The target is acylphosphatase from Bacillota: MELVSAHVFISGVVQGVYYRGSLQKEALENQVYGWTRNLPDGRVEALLQGSKENVEAVIHWAESGPSRARVDKVEVEWEEPVETYDSFDIIG

The starting antibody Fv, numbered sequentially along each chain, is: VH: EVQLLESGPELVRLGASVKVSCKASGYTFTDFLMYWVKQSHGKSLEWIGYINPLFGIASYNQKFKGKATLTVDKSSSTAFMHLNSLTSEDSAVYYCARGMNNGLYAGVLAYWGQGTSVTVSS VL: DIVMTQAAPSVPVTPGESVSISCRSSKSLVTKYLGDVLYWFLQRPGQSPQLLIYRVSNRASGVPDRFSGSGSGTAFTLRISKVEAEDVGVYYCMQNLFGRMTFGGGTKLDVK

All structures and binding effects here are computed predictions, not measurements.

The first round combines heavy-chain L54Y and V108A with light-chain V37L. Of the old residues, only L54 touches the target steadily, at Y18. Owing to these swaps, the modelled complex strengthens, and the variant becomes the running best. The new tyrosine still rests against target Y18, and the other two positions remain out of contact. Packing between aromatic rings may help, although no single swap can take the credit.

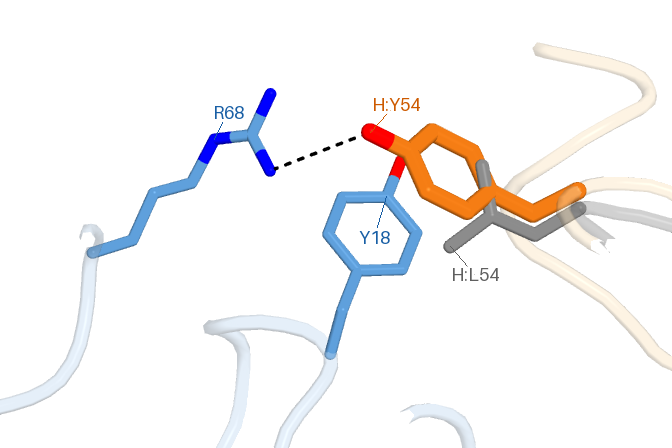
Heavy-chain L54Y with target Y18 and R68, showing the old side chain in gray, the new one in orange and the target residues in blue. These views use one predicted model apiece and draw its polar contacts as dashes; the text goes by what most predictions agree on, which may be fewer bonds.

Next come heavy-chain F32H and L104G with light-chain D36N. L104 lies against target N38, L39 and P40, while the others make no lasting contact. With these swaps, the binder is predicted to grip the target far worse, so the running best stands. No reliable bound structure emerges. Glycine has no side chain, so losing the leucine's packing is a plausible cause.

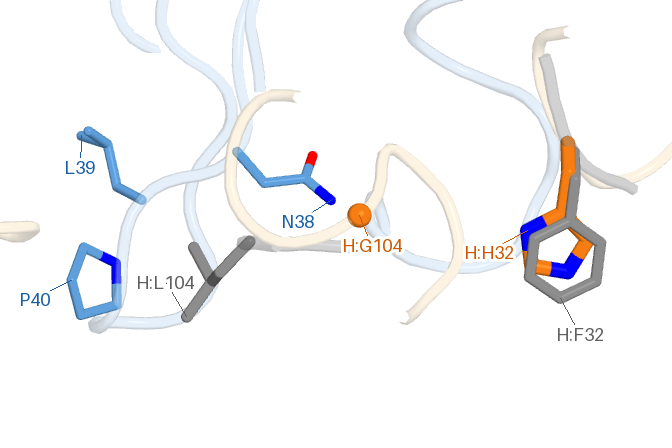
Heavy-chain L104G and F32H, overlaid on the earlier pose, with target N38, L39 and P40.

Round three tries heavy-chain T30F and I57K with light-chain L97D. I57 sits against target Q24 and K25, T30 grazes target Y18, and L97 grazes target R37 and I91. The substitutions sharply reduce predicted affinity and are dropped. The binding geometry is uncertain, but a lysine placed beside target K25 could be repelled.

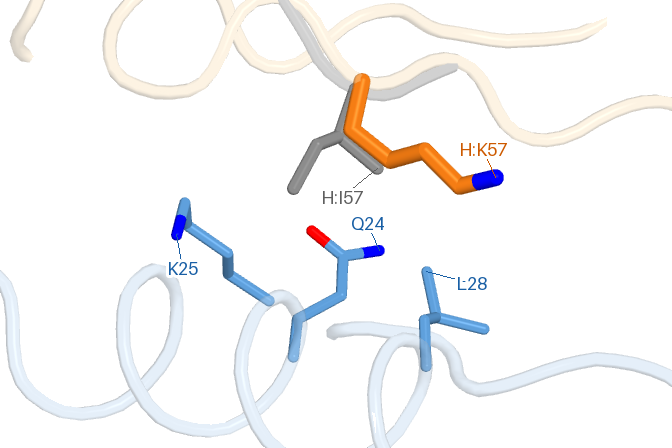
Heavy-chain I57K, overlaid on the earlier pose, with target Q24, K25 and L28.

Round four pairs heavy-chain G103P with light-chain G35P. The former glycine brushes target R20, N38 and G92, and the latter has no steady partner. The variant is predicted to bind more strongly than the running best and replaces it. Both prolines touch the target only lightly, but light-chain K32 gains a salt bridge to target E79, and light-chain Y33 shifts from target F9 to H7 and W35. Heavy-chain I57 loses contact with target Q24, and heavy-chain N102 loses its backbone hydrogen bond to target R20. Proline restricts the backbone, so the benefit may come from loop shape.

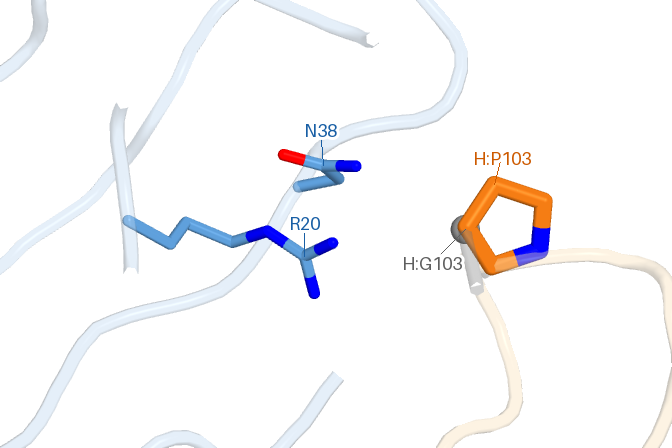
Heavy-chain G103P with target R20 and N38.

Round five brings heavy-chain N52Q and light-chain D36T. N52 just reaches target G21, Q24 and I90, while D36 makes no regular contact. In terms of predicted binding, the pair is an improvement, and it is carried forward. Q52 presses against target G21 and hydrogen-bonds to its backbone, heavy-chain I57 regains target Q24, and T36 stays out of contact. Glutamine's extra carbon probably lets its amide reach the helix backbone where glycine leaves it exposed.

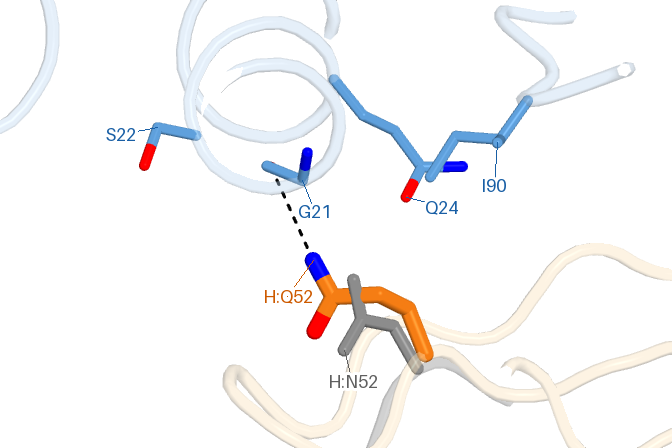
Heavy-chain N52Q with target G21, S22, Q24 and I90.

Round six tests heavy-chain Y50R and I57L. Y50 hydrogen-bonds to target Q24, D89 and the I90 backbone, and also leans on D89. I57 contacts target Q24 and K25. Owing to these swaps, the modelled complex weakens greatly, and neither is kept. There is no dependable structure to inspect, but flexible arginine may be unable to replace tyrosine's precisely placed ring and hydroxyl.

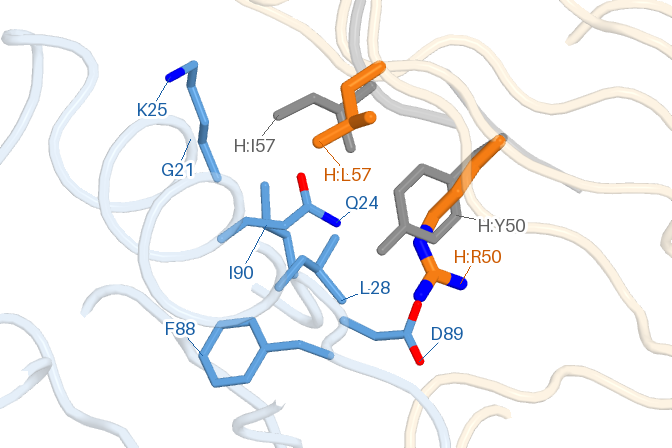
Heavy-chain Y50R and I57L, overlaid on the earlier pose, with target Q24, K25, D89 and I90.

In round seven, heavy-chain Y50W alters the same network, while heavy-chain D31G replaces a residue that hydrogen-bonds to target Y18. With these swaps, the binder is expected to grip far worse, and the running best stays. The variant cannot be placed with confidence. Tryptophan is bulkier and lacks the hydroxyl, and glycine removes the aspartate's hydrogen-bonding group, so either could be responsible.

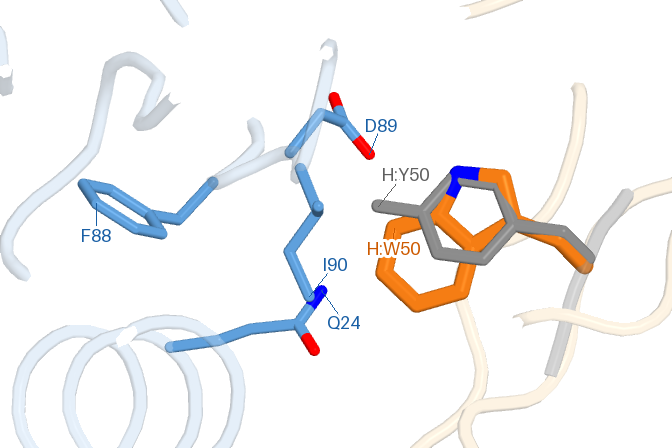
Heavy-chain Y50W, overlaid on the earlier pose, with target Q24, F88, D89 and I90.

Round eight makes heavy-chain Y54F and G107A. Y54 rests on target Y18, and G107 has no steady contact. The substitutions are roughly neutral for predicted affinity and are not adopted. F54 keeps the packing and A107 adds none, though heavy-chain Q52 loses its hold on target G21. The hydroxyl at position 54 appears dispensable.

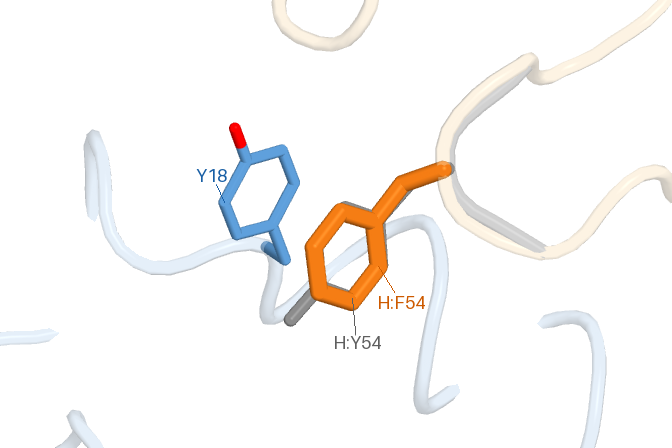
Heavy-chain Y54F with target Y18.

Round nine joins heavy-chain F55N to light-chain Y33W. F55 covers target G21, S22 and K25. Y33 nestles against target H7, W35, L47 and E79, hydrogen-bonding to E79 and, through its own backbone, to target R37. The variant is predicted to bind about as strongly as the running best, which stays. N55 hydrogen-bonds to the backbone of target G21. W33 keeps the packing and backbone bond, but its side chain bonds to target H7 instead of E79. The new interactions may offset those lost.

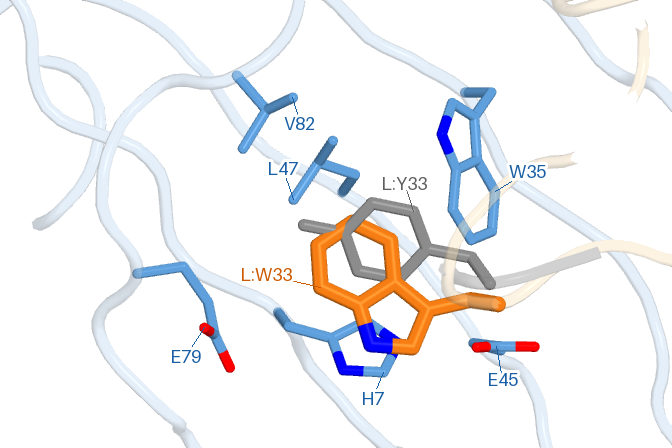
Light-chain Y33W with target H7, W35, L47 and E79.

Round ten introduces heavy-chain Y35T and A106K. Y35 skims target I90, and A106 skims target I91 and G92. In terms of predicted binding, this is a large step backward, and it is discarded. T35 makes no steady contact, and K106 lands near the positively charged target R20. Repulsion is a likely cost, and removing the tyrosine may also deprive nearby loops of support.

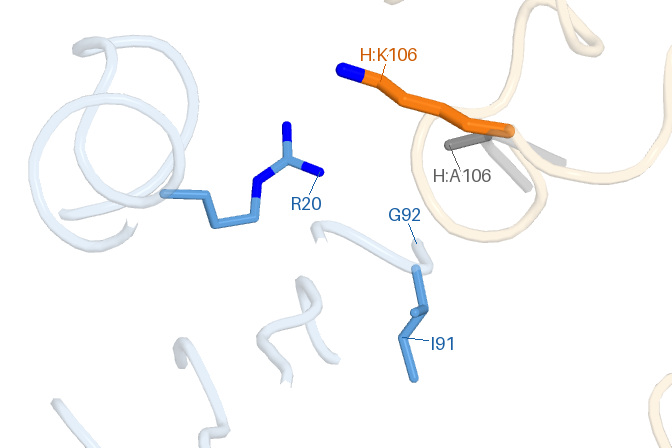
Heavy-chain A106K with target R20, I91 and G92.

Round eleven turns to light-chain G99Q and R100I. G99 lightly touches target D89 and I91. R100 hydrogen-bonds to target S87 and lies against target D89 in a salt bridge. Owing to the pair, the modelled complex weakens severely, so the running best is unchanged. No trustworthy pose is found, but isoleucine cannot supply arginine's charge or hydrogen bonds, which may explain the loss.

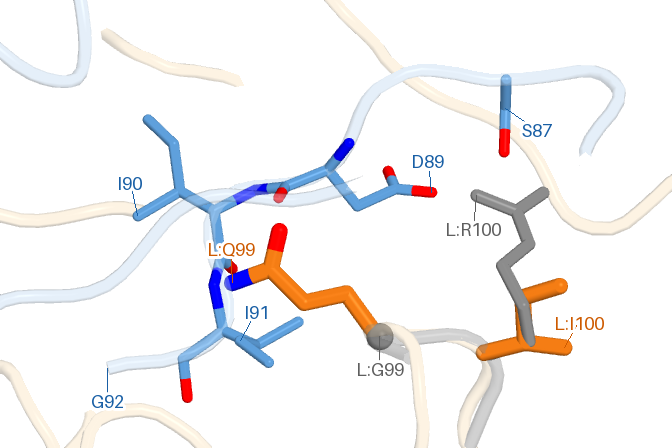
Light-chain G99Q and R100I, overlaid on the earlier pose, with target S87, D89 and I91.

Round twelve combines heavy-chain L33I, where leucine contacts target I90, with light-chain G99D, at the glycine beside target D89 and I91. With these swaps, the binder is predicted to grip worse, and they are left behind. I33 retains its contact, while D99 presses a negative charge against target D89, a probable penalty. Heavy-chain Y50 also loses its bond to the target I90 backbone, and new contacts with target Q24 and G92 apparently fail to compensate.

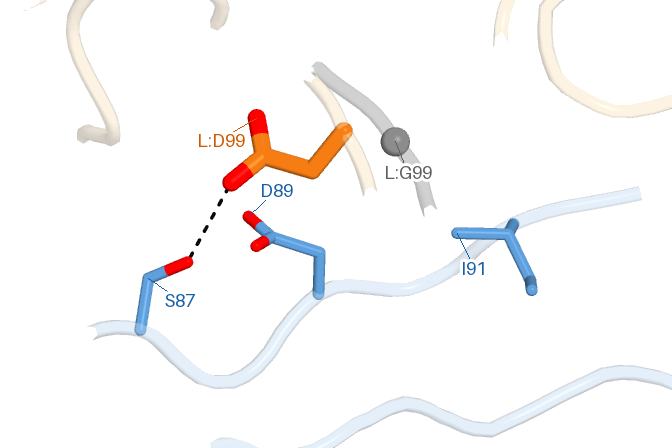
Light-chain G99D with target S87, D89 and I91.

Round thirteen changes that glycine again, as light-chain G99V, and adds heavy-chain S59D, where serine hydrogen-bonds to target D89. The substitutions leave predicted affinity about level and are not kept. D59 puts like charge near target D89, and heavy-chain Y50 again loses its bond to target I90. However, V99 fits against target D89 and I91, and light-chain R100 gains a salt bridge to target D86. Gains and losses may cancel.

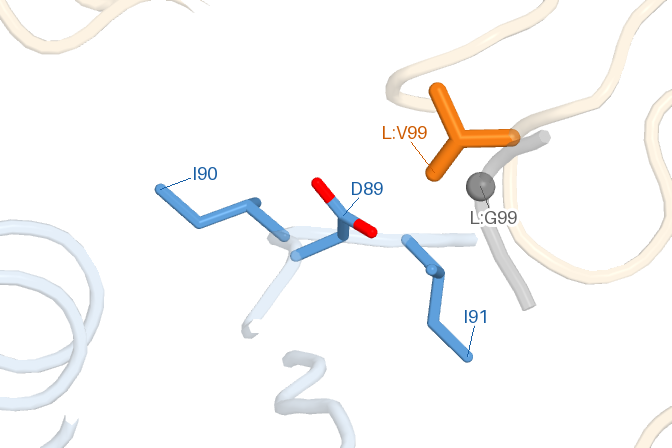
Light-chain G99V with target D89, I90 and I91.

Round fourteen repeats heavy-chain Y54F, at the contact with target Y18, alongside light-chain K27R, where lysine forms a salt bridge with target E83. The variant is expected to bind about as strongly as the running best, which remains. Both contacts survive, though heavy-chain Q52 loses its hydrogen bond to target G21. Preserving the ring and the positive charge seems sufficient.

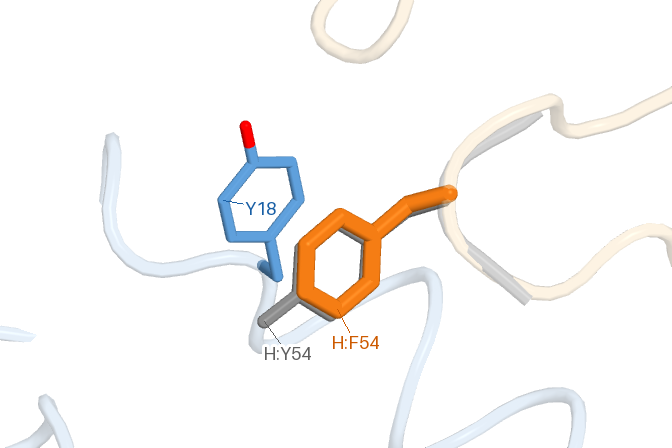
Heavy-chain Y54F beside target Y18.

Round fifteen tries heavy-chain Y54L and G99D. Y54 lies on target Y18, and this heavy-chain glycine has no regular target partner. In terms of predicted binding, the pair is a step backward and is dropped. L54 still meets target Y18 and D99 makes no steady contact, but heavy-chain L104 loses target L39. A preference for a ring at 54 would agree with the first round, although the aspartate might instead disturb its own loop.

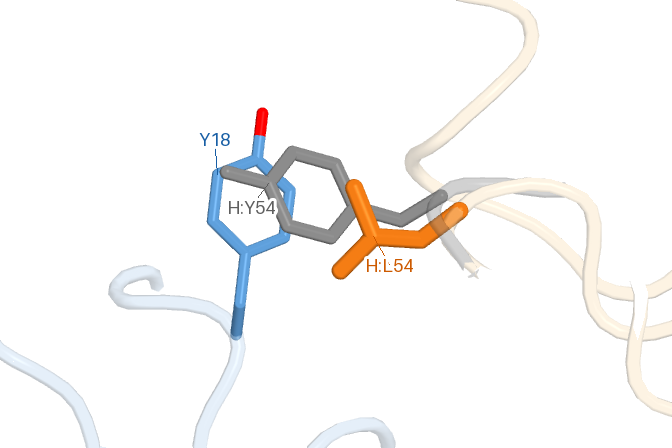
Heavy-chain Y54L with target Y18.

Round sixteen pairs heavy-chain L104M with light-chain G99H. The leucine covers target N38, L39 and P40, and the glycine grazes target D89 and I91. Owing to these swaps, the modelled complex becomes much weaker, and the running best holds. M104 keeps the same partners. H99 pushes against target D89, whose salt bridge with light-chain R100 disappears, as does the bond from heavy-chain Y50 to target I90. Crowding by histidine is a plausible cause, though methionine may contribute.

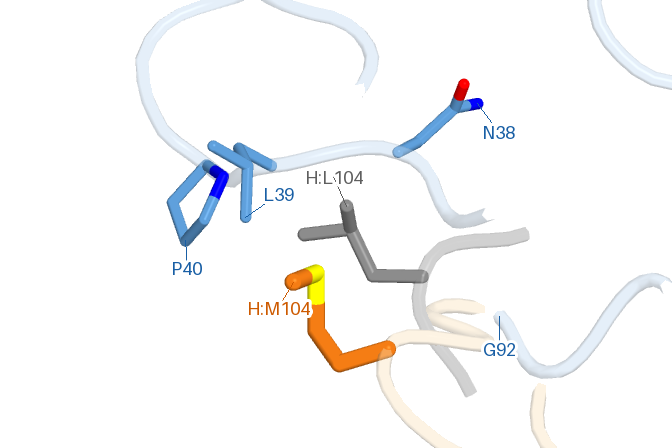
Heavy-chain L104M with target N38, L39, P40 and G92.

Round seventeen makes heavy-chain D31S and Y54R with light-chain F98I. D31 hydrogen-bonds to target Y18 and Y54 rests against it, while F98 contacts target W35, E83 and Y85. With these swaps, the binder is predicted to grip far worse, and none is retained. Without a reliable pose the cause is unclear, but removing rings from beside aromatic target residues could be costly.

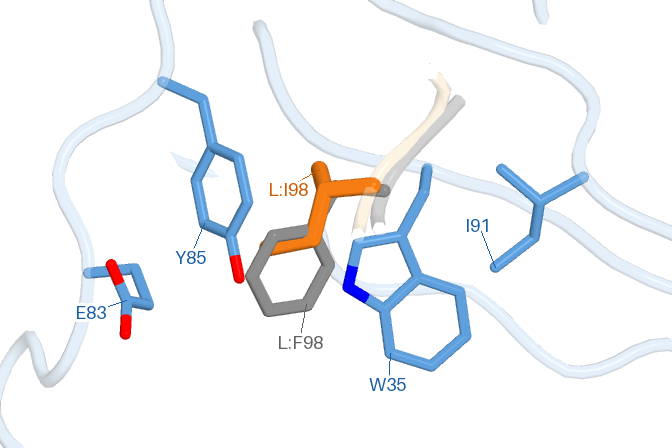
Light-chain F98I, overlaid on the earlier pose, with target W35, E83, Y85 and I91.

Round eighteen tests heavy-chain Q52R and L104Y. Q52 hydrogen-bonds to the backbone of target G21, and L104 sits on target N38, L39 and P40. The substitutions greatly reduce predicted affinity and are set aside. No convincing bound arrangement is found. Both replacements are larger and may not fit these close contacts.

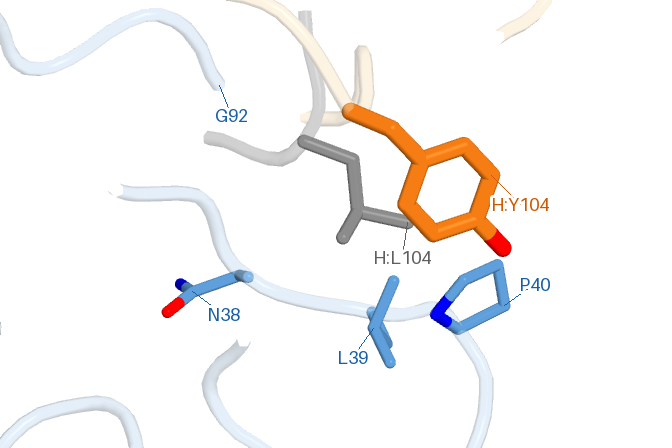
Heavy-chain L104Y, overlaid on the earlier pose, with target N38, L39, P40 and G92.

The overall best is therefore the design from round five, predicted to bind far better than the start. It carries heavy-chain N52Q, L54Y, G103P and V108A, and light-chain G35P, D36T and V37L.

Its sequence is: VH: EVQLLESGPELVRLGASVKVSCKASGYTFTDFLMYWVKQSHGKSLEWIGYIQPYFGIASYNQKFKGKATLTVDKSSSTAFMHLNSLTSEDSAVYYCARGMNNPLYAGALAYWGQGTSVTVSS VL: DIVMTQAAPSVPVTPGESVSISCRSSKSLVTKYLPTLLYWFLQRPGQSPQLLIYRVSNRASGVPDRFSGSGSGTAFTLRISKVEAEDVGVYYCMQNLFGRMTFGGGTKLDVK

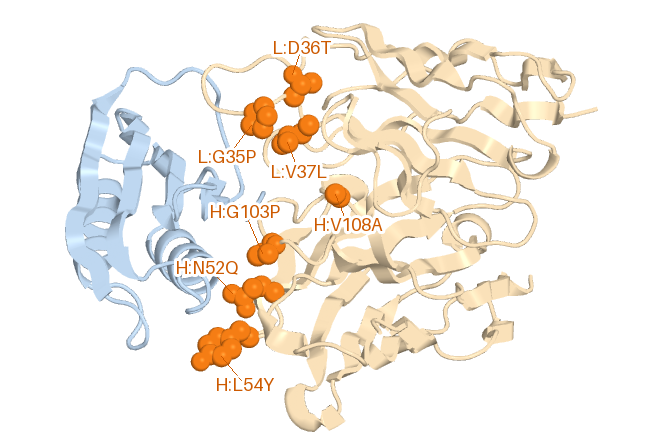
The whole final complex, with the target in pale blue, the binder in pale orange and side chains that differ from the start as orange spheres.

Against this target, the predictions favor a polar network around target D89, built from tyrosine at heavy-chain 50 and arginine at light-chain 100. They also favor an aromatic ring at heavy-chain 54 against target Y18, glutamine at heavy-chain 52 reaching target G21, and leucine at heavy-chain 104 on target N38 to P40. In the light chain, aromatic residues at 33 and 98 cover the surface around target W35, and positive charges at 27 and 32 meet target E83 and E79. Prolines at heavy-chain 103 and light-chain 35 may help shape the loops.

The predictions argue against positive charge beside target R20 or K25, acidic or bulky side chains at light-chain 99, and large changes of size at heavy-chain 104. Negative charge near target D89 appears tolerable at heavy-chain 59, where other contacts may offset it. Because every round changes several residues, each of these preferences remains an inference.